Researcher: A phenylalanine closes the target chain, just past a long helix. The protein is baculoviral IAP repeat-containing protein 5-like from Pollicipes pollicipes, and the design is a 92-residue minibinder.

Target: MELDMNRVESRIKSYKWWPIEDEPGCVCTIKKMAESGFFHCGGDDEPDLTRCFVCFKEMEGWEAEDNPMGARYHTKKCAFAKLGKPASELTKAEIVKLINFQQTERLRMLCEQRAAEF

Starting binder: QDEEIIEKFVDKYEKKLLKILYDEGDDDEDLFFDDDDDDDLIEKSEKINQKLIKVAEKAIDEMKKKKLGPKSAKKFIPKLLERFPKVQDKIV

The two are predicted to dock like this:
């Protein structure tokens, strides 16, 4: 699942229902959301819930005027937010560094979970 | 005492992390050399990181077998994670 979300196309496909896009002047279109690192993970209770594929911060309550490239929508340490550019503008080296950051964050969360289960 | 045990685990598993790069030089090279596609670089990074995760999981399992408690795990995990950038930086 996480490996699929490393690709913009997969993040676009995750948006099964995104009625915000139909609002006039919408900034947070599906394409813009995906280019900003967000994939759709919401269900019935939280229909606009999204998550960054790099830092895993969850964001909801999106308004049409919101620009998803904003750094505040990511964790403080998010390597994607620090680059400050959409996924289509990333170099191969930058993408590899994002994946390295992502996997280290996933591992840290896993290790902390397992340490708590001792 | 616990600090010495933790440092031994970090040293042991740091060596295992570095082996992922060096043992594997020929095998890893074979996986990626003929492709210019962005997906190949991503796949290489993902494979190496999966191996790093497996090493870290093995370390946690060994700590459980030696009955090192959650305080030791909380000290060990950050020290081990400090070593990942050394391996990851050599990918790019």
């Amino acid at each position: 699942m996480e490996l699929d979300m490393n690709r913009v196309e997969s993040r676009i496909k995750s948006y099964k229902w995104w009625p915000i896009e139909d609002e006039p002047g919408c900034v947070c279109t599906i394409k813009k959301m995906a280019e900003s690192g967000f994939f759709h993970c919401g269900g019935d209770d939280e229909p606009d819930l999204t998550r960054c594929f790099v830092c895993f911060k969850e964001m909801e309550g999106w308004e049409a005027e919101d620009n998803p490239m904003g750094a505040r929508y990511h964790t403080k340490k998010c390597a994607f937010a620090k680059l400050g550019k959409p996924a289509s503008e990333l170099t191969k080296a930058e993408i590899v560094k994002l994946i390295n950051f992502q996997q280290t964050e996933r591992l840290r969360m896993l290790c902390e979970q397992r340490a708590a289960e001792f | 005492q616990d600090e010495e045990i933790i440092e031994k685990f970090v040293d042991k598993y740091e060596k295992k992390l570095l082996k992922i790069l060096y043992d594997e030089g020929d095998d890893d090279e074979d996986l990626f050399f003929d492709d210019d596609d962005d997906d190949d670089l991503i796949e290489k990074s993902e494979k190496i990181n999966q191996k790093l995760i497996k090493v870290a999981e093995k370390a946690i399992d060994e700590m459980k077998k030696k009955k090192l408690g959650p305080k030791s795990a909380k000290k060990f995990i950050p020290k081990l994670l400090e070593r990942f950038p050394k391996v990851q930086d050599k990918i790019v």

How do they meet?

Modeller: The binder's second and third helices lie along that target helix, from K92 past N100 and L107 to the terminal phenylalanine, F118. Every structure here is modelled, so each effect on binding is a prediction rather than a measurement. Each variant is built on the best design so far, the incumbent, and compared with it.

Researcher: In the binder's second helix, S45 rests against target V96 and hydrogen-bonds to target N100. What does S45D do?

Modeller: Predicted binding is reduced, and the variant has no reliable placement on the target. Aspartate is larger and charged, probably a poor fit for a tight spot beside valine.

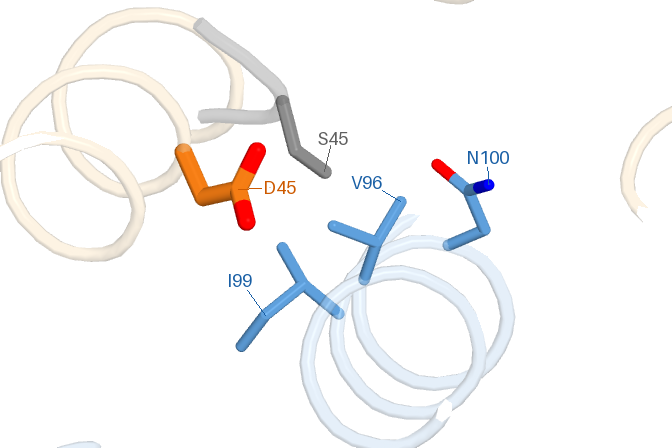
S45D near target V96, I99 and N100, with the old side chain gray, the new one orange and target residues blue. Here and below, any dashes link polar atoms that lie close in one sampled model; the text counts only contacts that most of the models share.

Researcher: What about E57R+G69P? Binder E57 lies against target L110 and forms a salt bridge with target R114, while G69, in a binder loop, grazes target F118.

Modeller: The pair is predicted to be harmful, leaving the complex uncertain. Arginine could repel target R114 and proline could strain the loop, but their effects cannot be separated.

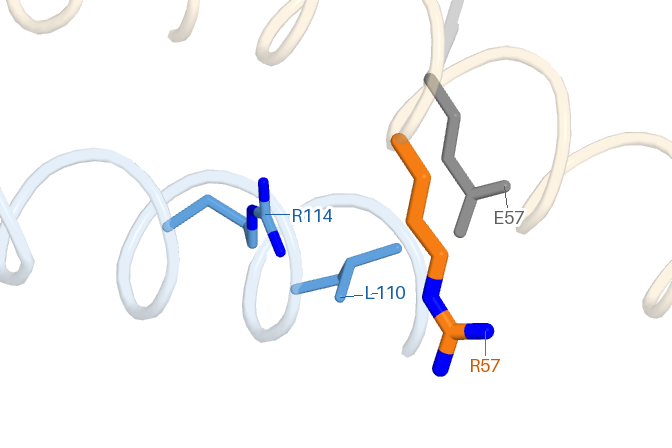
E57R beside target L110 and R114.

Researcher: And S45Q+N49H? Both original residues hydrogen-bond to target N100, with S45 also touching target V96 and N49 target Q103.

Modeller: Together they reduce predicted binding, and no convincing pose emerges. Two bulkier side chains may crowd target N100, though either could be responsible.

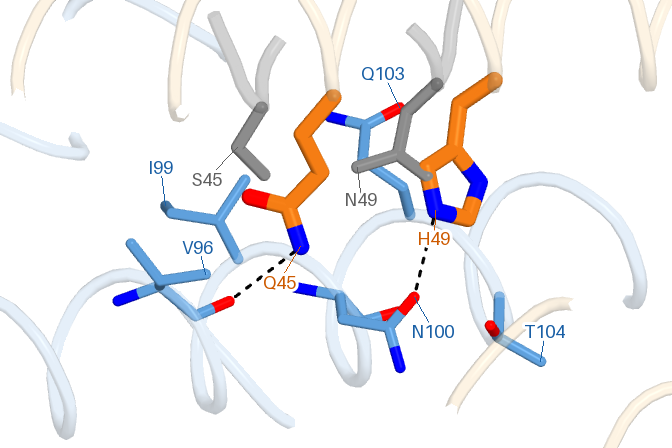
S45Q+N49H among target V96, I99, N100, Q103 and T104.

Researcher: N49T+L81F changes that same asparagine, along with a leucine in the binder's third helix that contacts target L107 and R108. How does it fare?

Modeller: Predicted binding is reduced, with no dependable arrangement of the chains. Threonine may not reach target N100, or phenylalanine may overfill the leucine's space.

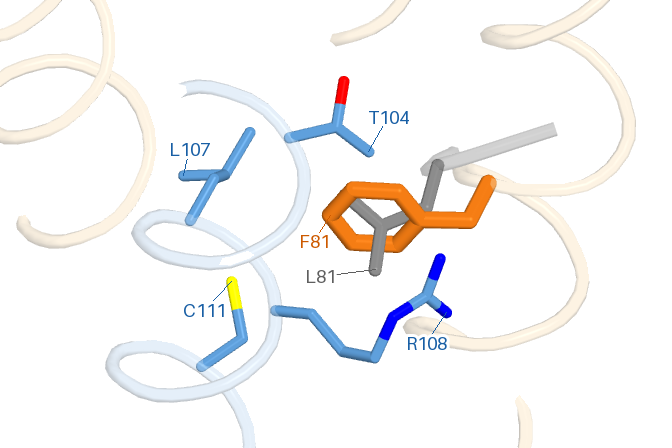
L81F with target T104, L107, R108 and C111.

Researcher: Also in the third helix, binder F84 leans on target L107. What happens with F84D?

Modeller: That swap is predicted to be harmful, and the binder's position becomes doubtful. Trading a large nonpolar ring for a charge beside leucine likely loses packing and makes burial costly.

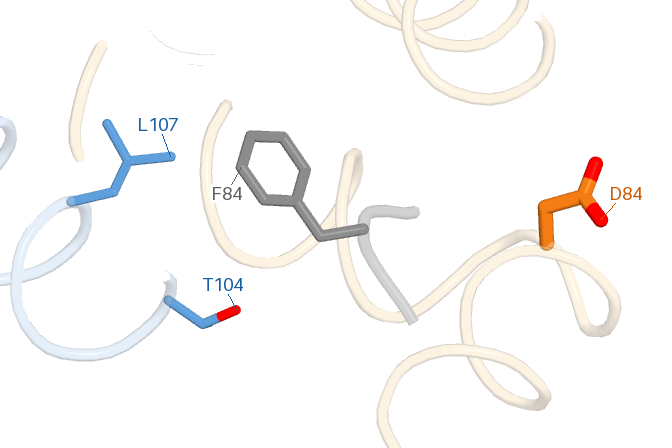
F84D laid onto the earlier design's pose, near target T104 and L107.

Researcher: Binder I77, in the same helix, sits against target C111. What of I77R?

Modeller: It reduces predicted binding and yields no trustworthy complex. Cysteine suits a nonpolar neighbour, and a long, positive side chain may also clash with the nearby target R114.

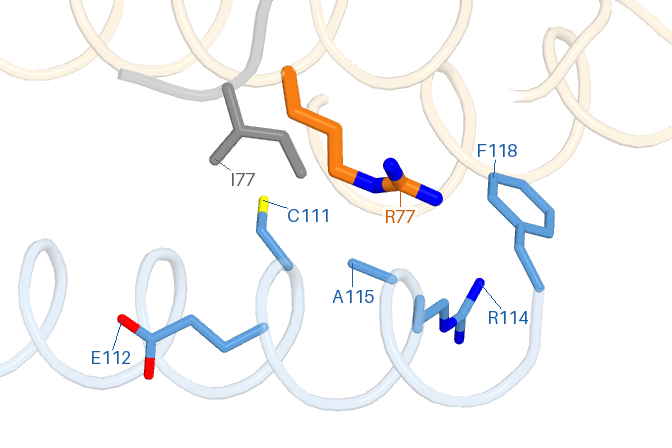
I77R among target C111, E112, R114, A115 and F118.

Researcher: Consider D39N+E57Q, both in the second helix. Binder D39 has no lasting target contact, and E57 has its contact with target L110 and salt bridge to target R114.

Modeller: Predicted binding is improved, and this variant becomes the incumbent. Binder N39 brushes target R7, while Q57 keeps target L110 but gives up the salt bridge.

Elsewhere, binder E46 gains a salt bridge with target R7, and D38 shifts its packing from target K92 to I95. Binder S45 gains target I99 but loses its hydrogen bond to target N100, and binder I60 loses target R114. Removing two negative charges may help this acid-rich binder settle differently, but neither swap can take the credit alone.

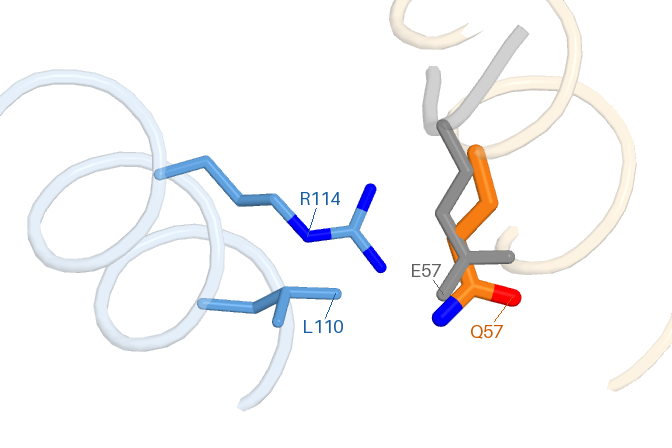
E57Q beside target L110 and R114.

Researcher: On that incumbent, what does I60V+I91F do? Binder I60, in the second helix, touches target C111 and F118, and I91, in the binder's tail, touches target V96.

Modeller: The combination is predicted to be very harmful, with no credible pose. Valine may leave a gap at one end of the interface, or phenylalanine may crowd the other.

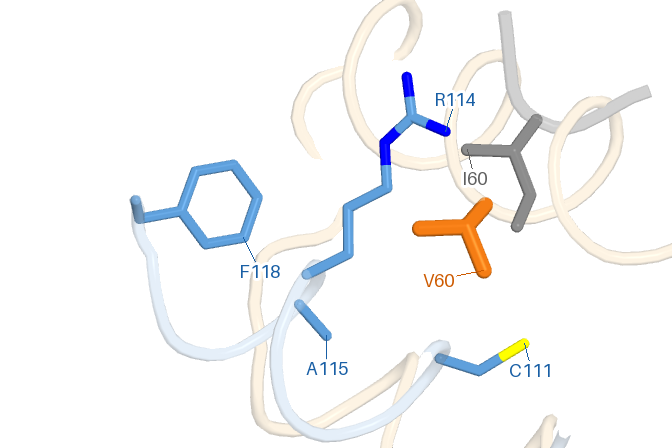
I60V near target C111, R114, A115 and F118.

Researcher: And L41W+I91F? Binder L41, in the second helix, contacts target K92 and V96, the latter shared with binder I91.

Modeller: Predicted binding is sharply reduced, and the chains find no clear fit. Two aromatic rings may be too much around target V96. I91F appears in both of these variants, which makes it suspect, but neither isolates it.

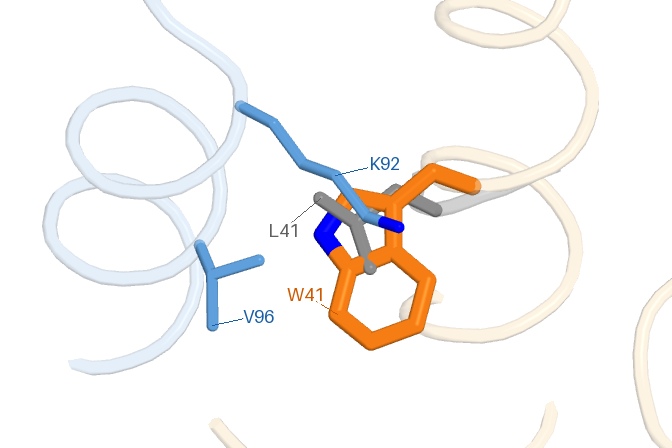
L41W beside target K92 and V96.

Researcher: What about N49Q by itself? Binder N49 still hydrogen-bonds to target N100 and rests on target Q103.

Modeller: It is predicted to be strongly harmful, and the pose is unresolved. Glutamine keeps the amide but adds a carbon, so exact reach probably matters. That also fits the histidine and threonine variants.

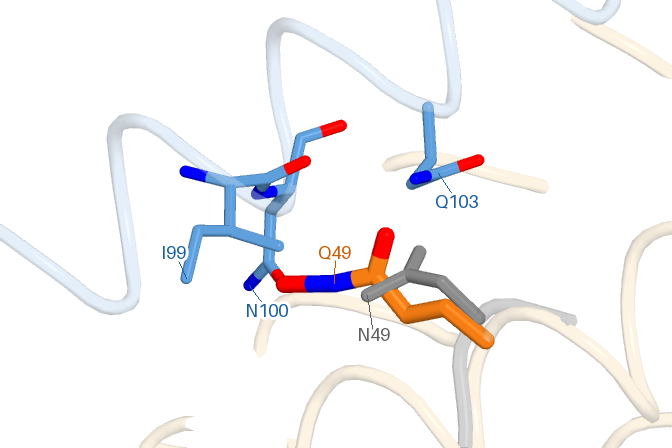
N49Q with target I99, N100 and Q103.

Researcher: How does I60Y do, replacing the isoleucine against target C111 and F118?

Modeller: Predicted binding is greatly reduced, without a reliable complex. Tyrosine is probably too bulky here. Taken with the valine variant, this suggests a space sized for isoleucine, though valine came with a second swap.

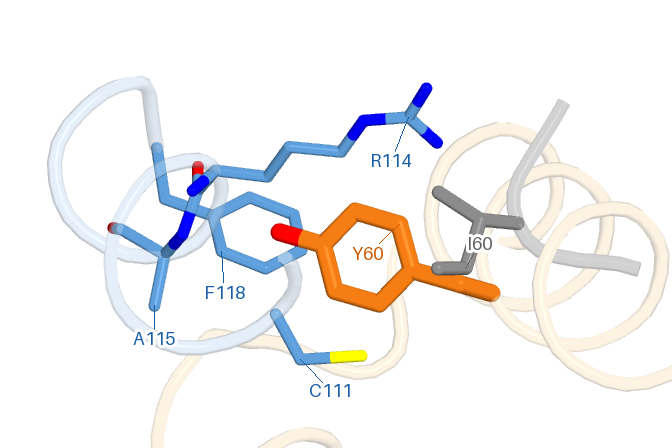
I60Y near target C111, R114, A115 and F118.

Researcher: E43D+Q57D puts two aspartates in the second helix. Binder E43 only skims target R7, and Q57 lies on target L110. What follows?

Modeller: These swaps are predicted to be harmful, leaving the binder's placement uncertain. Aspartate may be too short to cover target L110, and it favors helices less than either original residue. The blame could lie at either position.

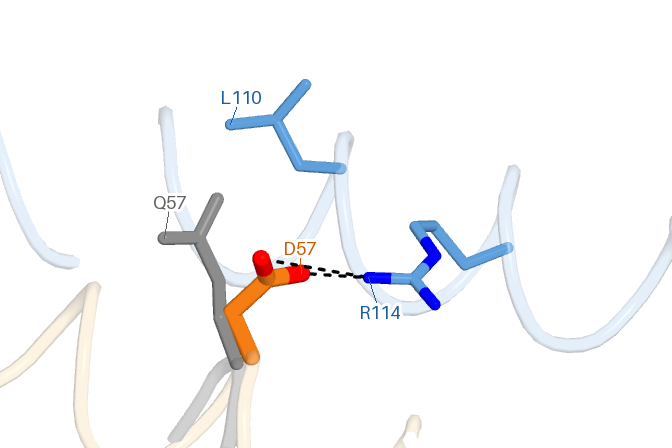
Q57D beside target L110 and R114.

Researcher: In the middle of the second helix, binder I53 contacts target Q103 and L107. What does I53M do?

Modeller: Predicted binding is greatly improved, so this is the new incumbent. Binder M53 keeps both contacts and adds target R106. Its longer, flexible side chain probably reaches the nonpolar stem of that arginine, and methionine also suits a helix well.

Further along, binder I60 regains target R114, binder M63 meets target F118, and binder K64 meets target E117, suggesting that the whole helix seats more closely.

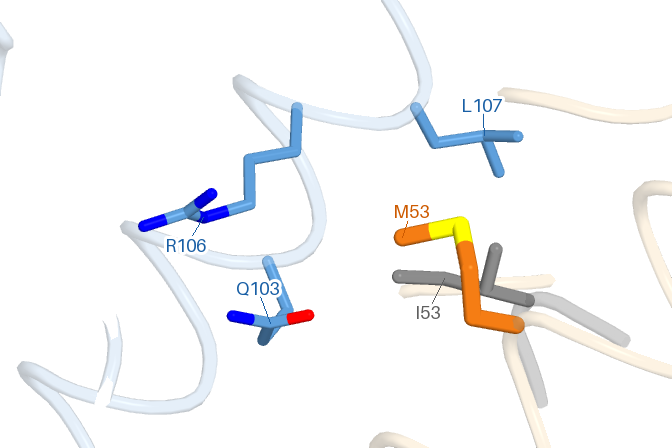
I53M among target Q103, R106 and L107.

Researcher: With that methionine in place, what about S45Q alone? Binder S45 now rests against target I99.

Modeller: The swap is predicted to be very harmful, and no firm pose remains. Serine has already lost its hydrogen bond to target N100, so its small size is the likelier asset. Every variant that enlarges it fits that reading.

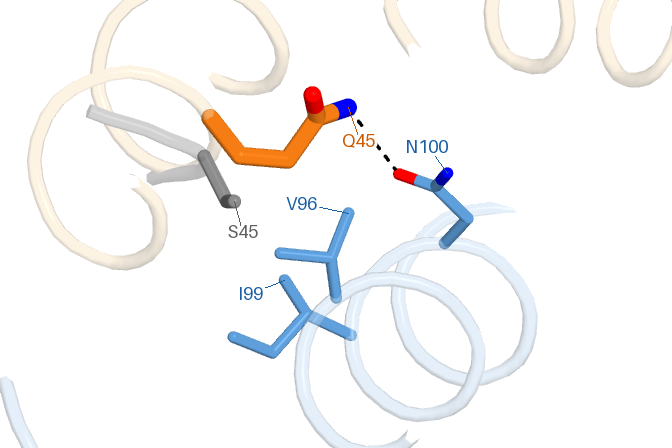
S45Q near target V96, I99 and N100.

Researcher: And Q57N+F84L? Binder Q57 touches target L110, and F84 touches target T104 and L107.

Modeller: Predicted binding is reduced by a wide margin. Both new residues keep those contacts, and binder N57 even adds a hydrogen bond to target R114. Binder N39 also bonds to target R7, and M53 reaches target L110.

However, binder N49 loses its hydrogen bond to target N100, binder I42 loses target I99, and binder M53 loses target Q103. The smaller side chains may let the helices shift at the centre's expense, although neither swap is isolated.

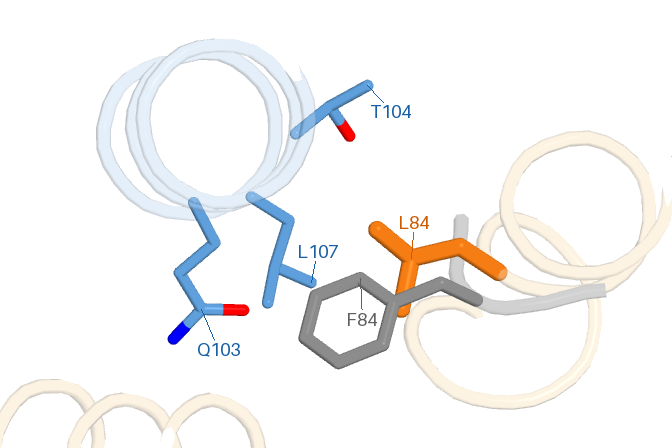
F84L with target Q103, T104 and L107.

Researcher: Binder Q50, in the second helix, contacts target L3. What happens with Q50K?

Modeller: It is predicted to be harmless, with no clear gain, so the incumbent stays. Binder K50 holds no persistent target contact, while binder F84 picks up target Q103. The contact with target L3 probably contributes little.

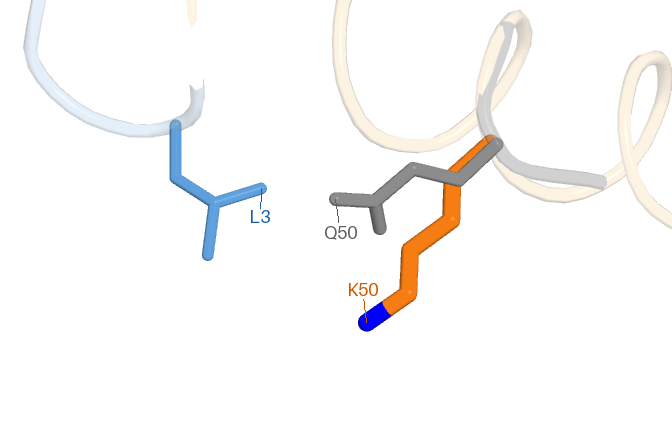
Q50K beside target L3.

Researcher: Which design comes out best overall?

Modeller: The one carrying D39N+I53M+E57Q. Its predicted binding is greatly improved over the start, and its interface is modelled with confidence.

Final binder: QDEEIIEKFVDKYEKKLLKILYDEGDDDEDLFFDDDDDNDLIEKSEKINQKLMKVAQKAIDEMKKKKLGPKSAKKFIPKLLERFPKVQDKIV

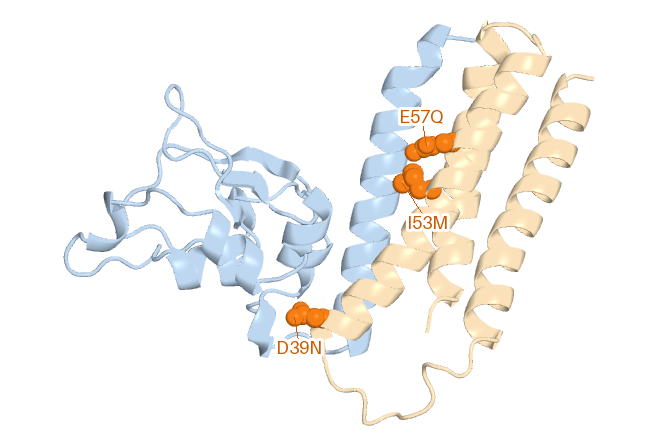
The whole final complex, with the target pale blue, the binder pale orange and the side chains that differ from the start as orange spheres.

Researcher: What does this target want from a binder?

Modeller: The predictions favor a closely fitted nonpolar stripe along its long helix. At the centre, that means methionine at binder position 53 across target Q103, R106 and L107, with binder L81 and F84 also covering target L107. Toward the end, they favor isoleucine at binder positions 60 and 77, facing target L110 to F118.

Around target I99 and N100, they favor a small residue at binder position 45 and asparagine at 49, while binder Q88 supplies further hydrogen bonds. Glutamine appears to suit binder position 57, though the evidence comes only from paired swaps, and position 50 tolerates lysine. Salt bridges sit at the edges, with binder D36, E46, D61 and K64 meeting target K92, R7, R114 and E117, respectively.

The predictions argue against charges at binder positions 45, 77 and 84, extra bulk at 45, 49 and 60, and probably aromatic rings crowding target V96.